# A nanobody against the FeoA domain protein of Chloroflexota

The nanobody covers a patch of strands and adjoining loops on a ferrous iron transporter FeoA domain-containing protein from Chloroflexota. The surface mixes hydrophobic side chains with polar and charged ones.

Target sequence: MTPPESGKIPASLRRAIETAPQQPLDAIVRVRSADDETQSRLEAAGLTVRYRLNLVPQFVVTGPGQALLSLADAEWLVGVEVDRSVHTWQ

Starting nanobody: QVQLQESGGGLVQPGGSLTLSCAASGYTSGIKAMGWFRQAPGKENEGVAAISTSDGYTTYADSVKGRFTISRDNAKDTVYLRMNSLKPEDTAIYYCASQTVDAETGVSILYWGQGTQVTVSS

Backbone model:
């Protein structure tokens, strides 16, 4: 059973994660504020923060896709997009 | 190292338009974001607009929303700031900035251009 798409995580990404929830992926996480508290919340969900951007409020993370889904309703989350690397999951 | 070259500044009357350009050269593959800051005489440096090079996400200062648009030409490592409905308050030196990140270490460095003057005469 899949909850309705929130818009923060695209439906295609959600479906890919549900197929292989523990498979690591690289993602761009758009946030309201790229601060230390938000970084701690990402890490607590099981994601590794590869880097934080200051000019735009984003983190780039790696980790299991189910960790991203666990954050889908967080108010500090604006959106998630797969960091495009060549042929990593197809 | 990244070098940034701004252009497009000048004198314009209130209500007018200008487009600034910033071309990046050097080690551009590590650039993850580019943006514009401005500094008016006697004022602190203010972020104006920025764009992510990865996903194209844009942010704007509240004072310029609806009037300014940042865009990027991915093929040329160039960002643009289209400024419409210019006001005397927009008078400033505009600086391009880029954030380069070393993907293996996560270390980031901000690079700055030399600045280009925008003057909105009353």
């Amino acid at each position: 059973m899949t909850p309705p798409e929130s818009g923060k995580i695209p439906a295609s990404l959600r479906r890919a994660i549900e197929t292989a929830p523990q498979q690591p992926l690289d993602a761009i996480v758009r946030v309201r504020s790229a601060d230390d508290e938000t970084q701690s919340r990402l890490e607590a969900a099981g994601l590794t923060v590869r880097y934080r951007l200051n000019l735009v409020p984003q983190f780039v993370v790696t980790g299991p896709g189910q960790a991203l889904l666990s954050l889908a309703d967080a108010e500090w989350l604006v959106g998630v997009e797969v960091d495009r690397s060549v042929h990593t999951w197809q | 190292q990244v070098q940034l070259q701004e252009s497009g500044g000048g004198l314009v009357q209130p209500g007018g338009s200008l487009t600034l350009s910033c071309a990046a050269s050097g080690y551009t593959s590590g650039i993850k974001a580019m943006g514009w800051f401005r500094q008016a005489p006697g004022k602190e440096n203010e972020g104006v607009a920025a764009i992510s090079t990865s996903d194209g996400y844009t942010t704007y200062a509240d004072s310029v929303k609806g009037r300014f648009t940042i865009s990027r030409d991915n093929a040329k490592d160039t960002v643009y700031l289209r400024m419409n409905s210019l006001k005397p308050e927009d008078t400033a030196i505009y600086y391009c900035a880029s954030q380069t990140v070393d993907a293996e270490t996560g270390v980031s460095i901000l690079y700055w251009g030399q600045g280009t003057q925008v003057t909105v005469s009353s």

On the target, a strand carrying R50, Y51 and L53 leads into the loop of N54, L55, V56 and P57, followed by Q58. I28, R30 and E81 lie on nearby strands. Numbering is sequential along each chain and follows no antibody scheme. Every structure and binding outcome here is predicted, and none is measured. Swaps are in the binder, and each mutant is built on and compared with the running best.

## Q99E

Q99E is predicted to bind better and becomes the running best. This CDR3 glutamine lies against target L53 and L55, hydrogen bonding to N54 and to the backbone of N54 and L55. Glutamate keeps all of this and also packs against N54. Its carboxylate may be a stronger acceptor for the loop's NH groups, with the same reach.

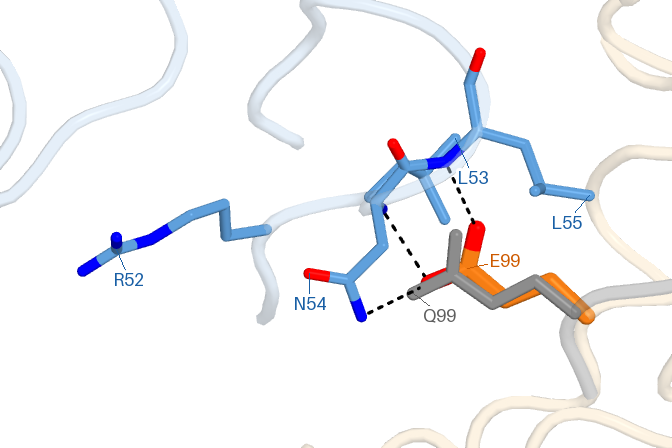
Q99E beside target R52, L53, N54 and L55, with the old side chain gray, the new one orange and the target blue. The close-ups each come from a single predicted structure, whose polar contacts are dashed; only those that persist from model to model count as bonds in the text.

## K32W/E99V/V101L

Predicted affinity falls sharply with K32W/E99V/V101L. Beforehand, K32 in CDR1 rests on target Y51 and L53, E99 holds the loop, and V101 in CDR3 meets Y51. The mutant has no reliable placement, and this result alone cannot single out a swap.

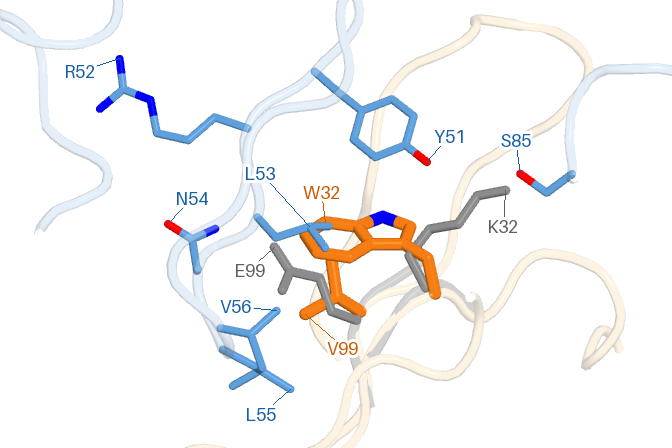
E99V and K32W laid onto the earlier pose, near target Y51, L53, N54 and L55.

## E99V

E99V alone is strongly disfavored by the calculation, which again finds no dependable binding mode. Valine is short and its side chain cannot hydrogen bond, so it presumably gives up the hold on target N54 and L55. This swap would suffice to explain the preceding loss.

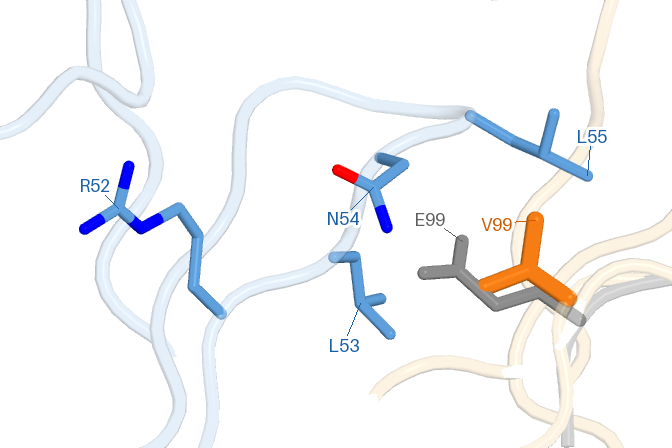
E99V laid onto the earlier pose, near target L53, N54 and L55.

## E99N

With E99N, computed binding goes down a long way. Asparagine touches and hydrogen bonds to the same loop residues, and binder S108 gains a bond to the target R52 backbone. However, binder S52 loses its bond to target Q58, and binder Y57 leaves target P57. The shorter side chain may reach the loop only at the expense of CDR2's fit.

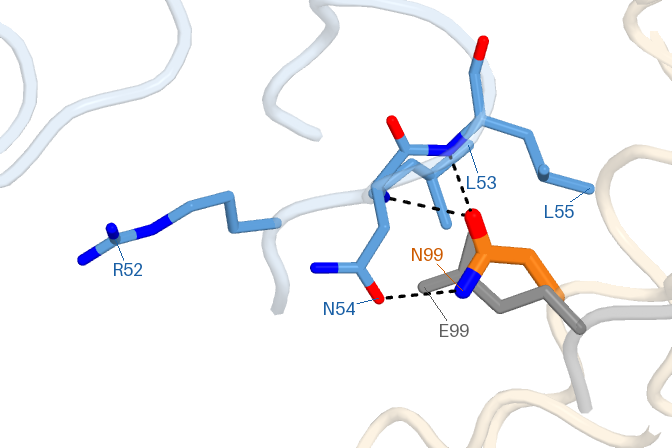
E99N beside target R52, L53, N54 and L55.

## A50L/S98W/E99P

A50L/S98W/E99P is predicted to bind far worse, and its position on the target is uncertain. The swaps add bulk at A50 in CDR2, which rests on target L55, and at S98 in CDR3, which grazes it. Proline also removes the carboxylate at 99. Either crowding or lost hydrogen bonds could be responsible.

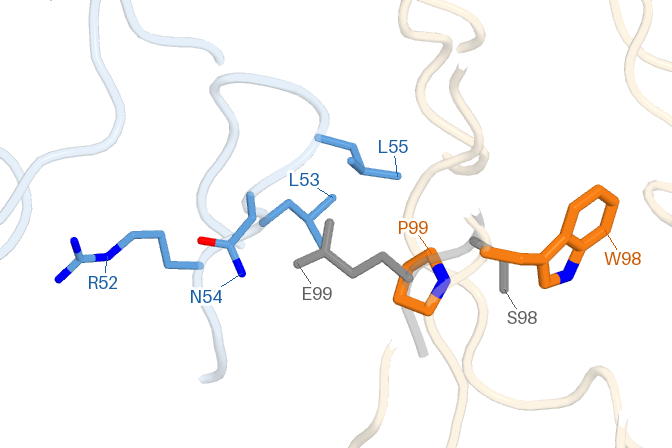
E99P and S98W laid onto the earlier pose, near target L53, N54 and L55.

## A50P/S98N/E99P

Predicted affinity is also much lower for A50P/S98N/E99P, with no trustworthy model of the complex. Smaller replacements around target L55 bring no rescue. The shared E99P is a reasonable suspect, though a proline at binder position 50 could itself distort the strand.

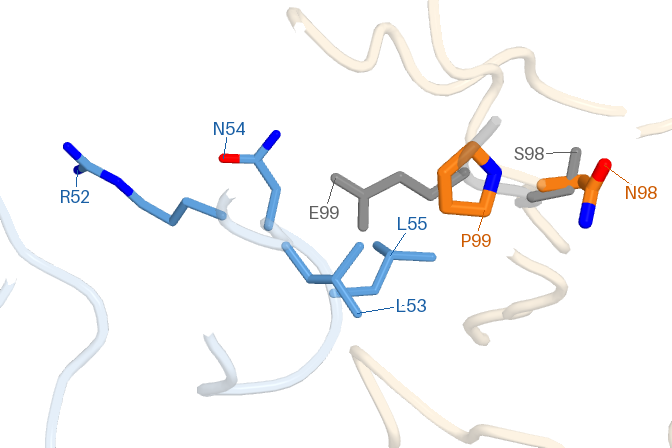
E99P and S98N laid onto the earlier pose, near target L53, N54 and L55.

## I51T

I51T leaves computed binding about level, so the running best stands. Isoleucine and threonine both only brush target V56 from CDR2. Binder Y57 gains contact with V56 and binder A97 with target L55, to no evident benefit.

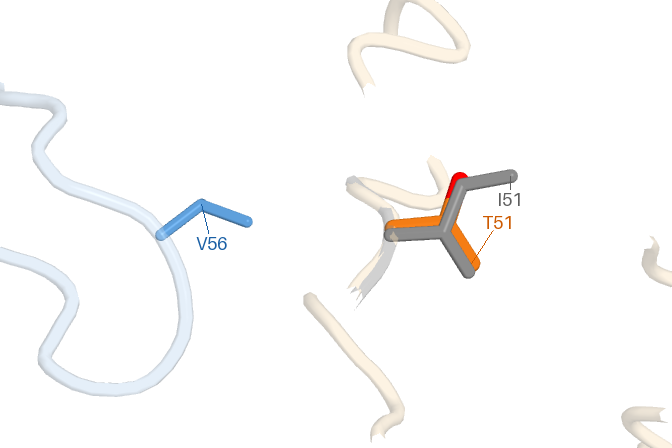
I51T beside target V56.

## V101L

The calculation heavily disfavors V101L. Leucine packs against target Y51 as valine does, and binder T59 gains contact with P57. Meanwhile, binder S52 loses its bond to Q58 and binder D55 parts from I28. The longer side chain may nudge the nanobody enough to loosen CDR2.

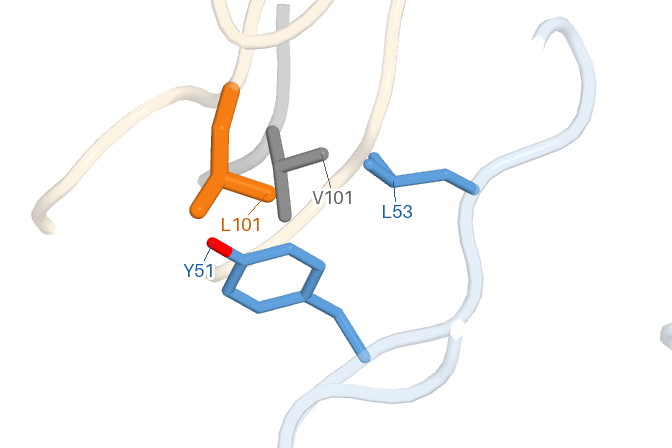
V101L beside target Y51 and L53.

## A97V/E99Y/G106W

Computed binding drops steeply for A97V/E99Y/G106W, which finds no convincing placement. In CDR3, A97 only skims target L55, and G106 skims R50 and Y51. All three swaps add bulk and the loop-binding glutamate is gone, but their effects cannot be separated.

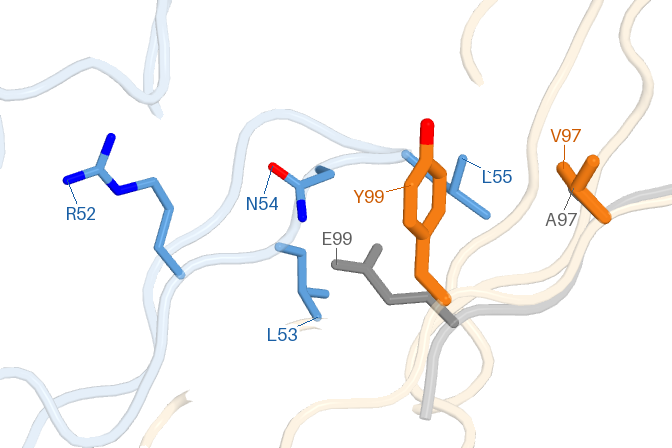
E99Y and A97V laid onto the earlier pose, near target L53, N54 and L55.

## D55Q

Predicted affinity is essentially unchanged by D55Q, which is not kept. The CDR2 aspartate touches target I28, forms a salt bridge with R30 and hydrogen bonds to Q58, but sits near the like charge of E81. Glutamine simply packs against E81, and binder Y57 loses contact with P57. Relief of the repulsion may offset the lost interactions.

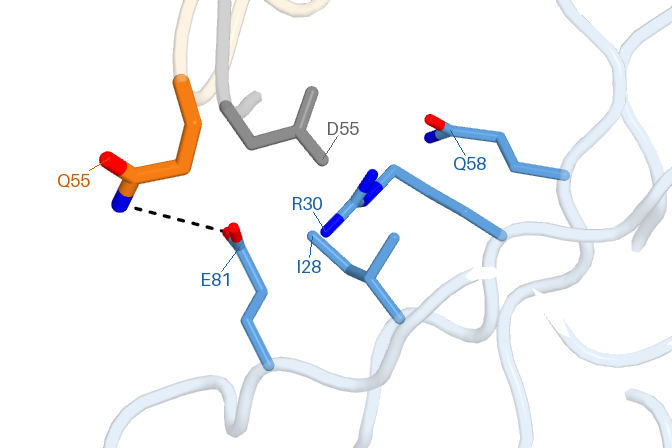
D55Q among target I28, R30, Q58 and E81.

## S98R

S98R is predicted to bind worse. Arginine, like serine, makes only glancing contact with target L55, while binder A97 settles against that leucine. These contacts do not explain the decline.

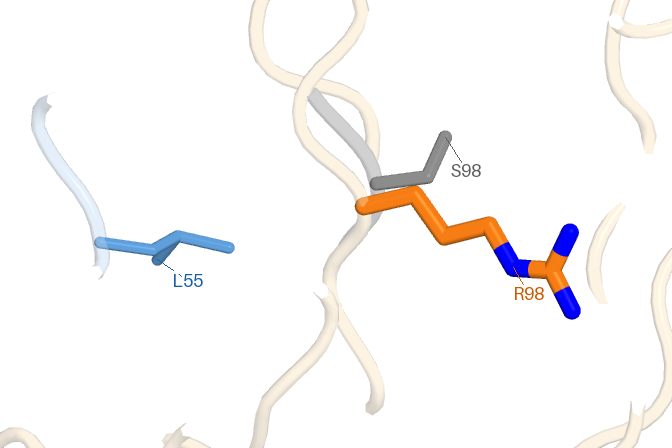
S98R beside target L55.

## T59Y

Predicted affinity rises with T59Y, and the running best is now Q99E/T59Y. The CDR2 threonine scarcely reaches target L55 and V56, whereas tyrosine lies on V56 and P57 and hydrogen bonds to Q58. A ring with a polar tip seems well suited to this hydrophobic turn with an amide beside it. Binder A33 and S54 gain contact with V56 and I28 respectively, while binder A50 leaves L55 and Y57 leaves P57.

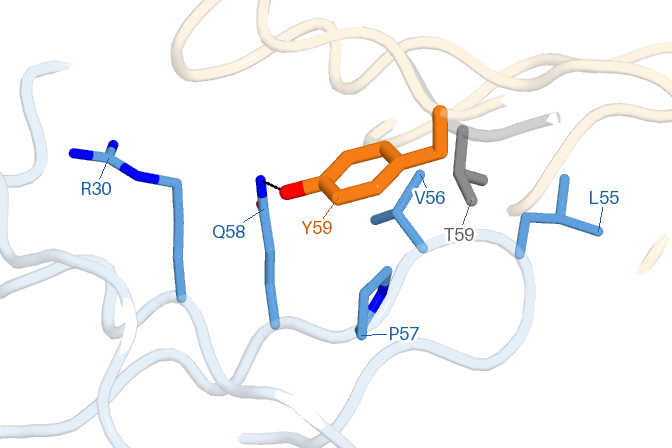
T59Y beside target V56, P57 and Q58.

## K32Y/A33P/D55R

K32Y/A33P/D55R fares much worse in predicted affinity. Tyrosine at 32 makes no lasting contact, where lysine meets target Y51 and L53. Proline at 33 retains alanine's contacts with L55 and V56. Arginine at 55 packs against E81 but gives up aspartate's links to I28, R30 and Q58. Binder Y57 gains a bond to R30, while binder S52 loses Q58 and S54 loses I28. Blame cannot be assigned from this mutant alone.

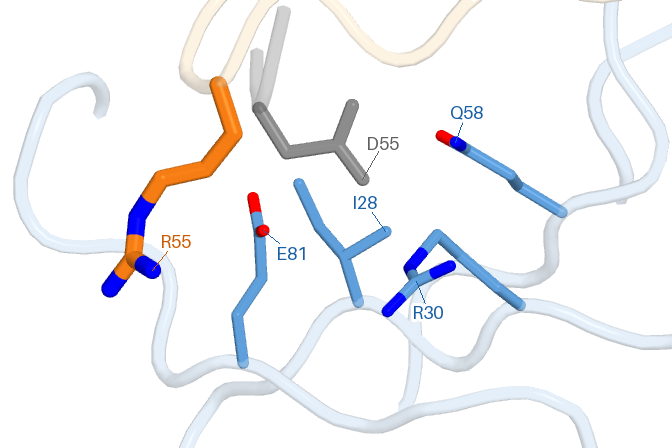
D55R among target I28, R30, Q58 and E81.

## K32Y

On its own, K32Y is predicted to bind far worse. Tyrosine keeps lysine's contacts with target Y51 and L53 and adds V60, but the nanobody shifts on the target. The rigid ring probably fits this spot less easily than a slender, flexible chain, and it may also account for the preceding loss.

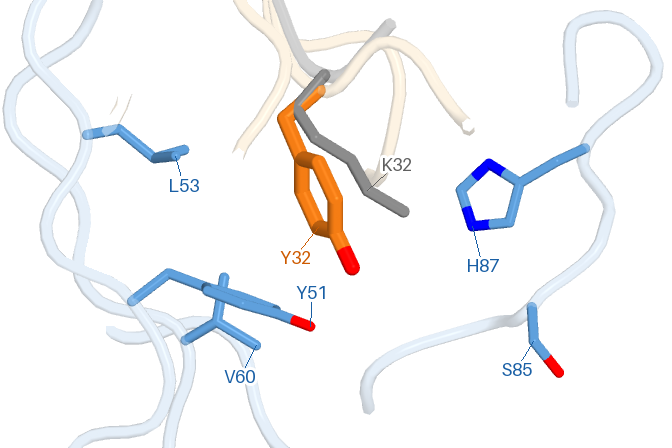
K32Y beside target Y51, L53 and V60.

## Y59T/E99Q/L110F

Computed binding goes down markedly with Y59T/E99Q/L110F, which reverses both retained swaps and enlarges a CDR3 residue. Threonine keeps target V56 but loses P57 and Q58. Glutamine bonds to the backbone of R52 and N54, where glutamate bonds to that of N54 and L55. Phenylalanine adds N54 to leucine's contact with L55, while binder S108 loses its bond to N54. The reversals likely cost something, so L110F cannot be judged separately.

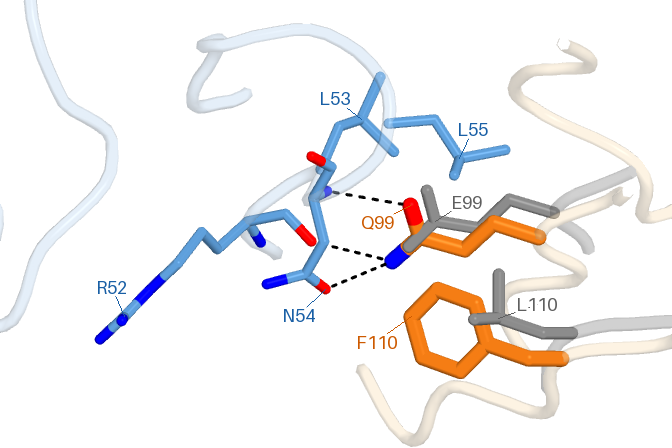
E99Q and L110F beside target R52, L53, N54 and L55.

## S54L/Y57R/A103E

S54L/Y57R/A103E is favored by the calculation, and all three swaps join the running best. In CDR2, leucine offers target I28 a more hydrophobic partner than serine. Arginine at 57 packs against target R30 as tyrosine does, now with like charges close together, and forms a salt bridge with E81. In CDR3, alanine at 103 hardly touches R50 and H87, whereas glutamate pairs with R50 and rests on Y51. Charge pairing plausibly helps, but no swap is tested alone.

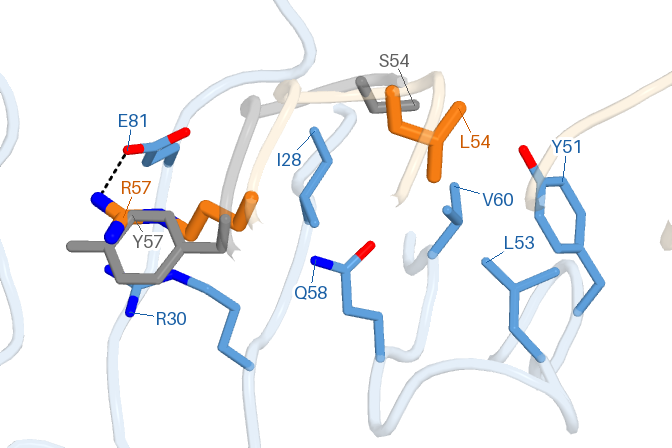
Y57R and S54L near target I28, R30, Q58 and E81.

## D55G/Y59F/V101I

Predicted affinity is far lower with D55G/Y59F/V101I. Glycine removes aspartate's bond to target Q58, along with its repulsion from E81. Phenylalanine packs against V56, P57 and Q58 but lacks tyrosine's hydrogen bond. Isoleucine adds L53 to valine's contact with Y51, yet binder K32 and E103 both leave Y51, and E99 loses a bond to N54. Lost polar contacts and crowding near Y51 may both contribute.

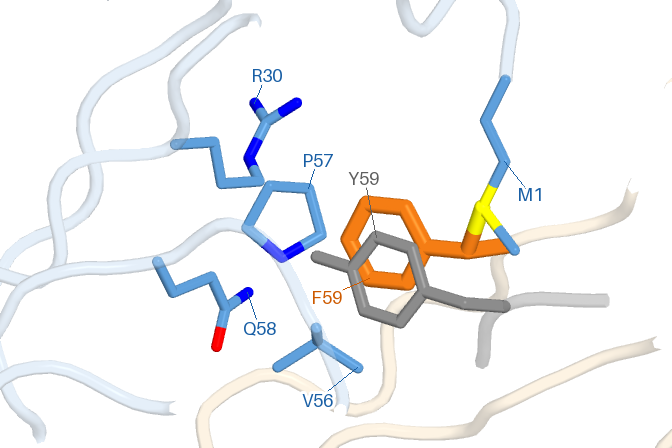
Y59F beside target V56, P57 and Q58.

## What this target wants from a binder

The best design overall is S54L/Y57R/T59Y/Q99E/A103E. It is predicted to bind far better than the starting nanobody, and its interface is modelled with confidence.

Final nanobody: QVQLQESGGGLVQPGGSLTLSCAASGYTSGIKAMGWFRQAPGKENEGVAAISTLDGRTYYADSVKGRFTISRDNAKDTVYLRMNSLKPEDTAIYYCASETVDEETGVSILYWGQGTQVTVSS

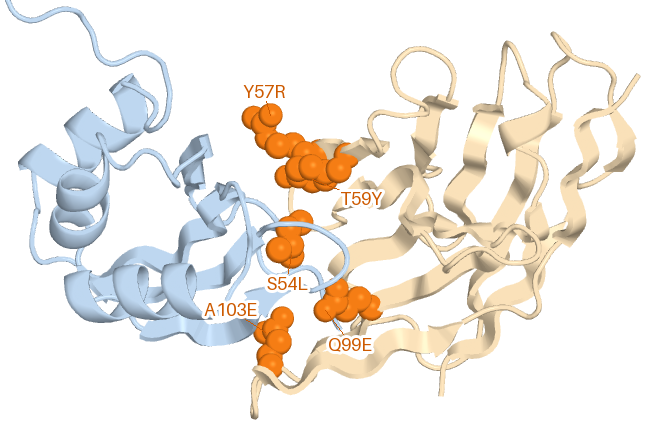
The final complex, with the target pale blue, the binder pale orange and side chains that differ from the start as orange spheres.

The predictions favor a close fit around the target's L53 to Q58 stretch. Glutamate at binder position 99 seems to have the reach and acceptor chemistry for N54 and the loop backbone, while binder A33, F37, A97 and L110 surround target L55. Tyrosine at 59 covers V56 and P57 and joins binder S52 and D55 in bonding to Q58.

Toward the edges, the favored combination is a hydrophobic residue at binder position 54 for target I28, a positive one at 57 for E81 and a negative one at 103 for R50. Binder positions 51 and 55 tolerate threonine and glutamine respectively, without gain.

The calculations argue against a shorter or nonpolar residue at 99, arginine at 98, and replacing K32 with a ring or V101 with a larger side chain where they meet target Y51. An added contact is a poor guide when the pose shifts or hydrogen bonds are lost elsewhere.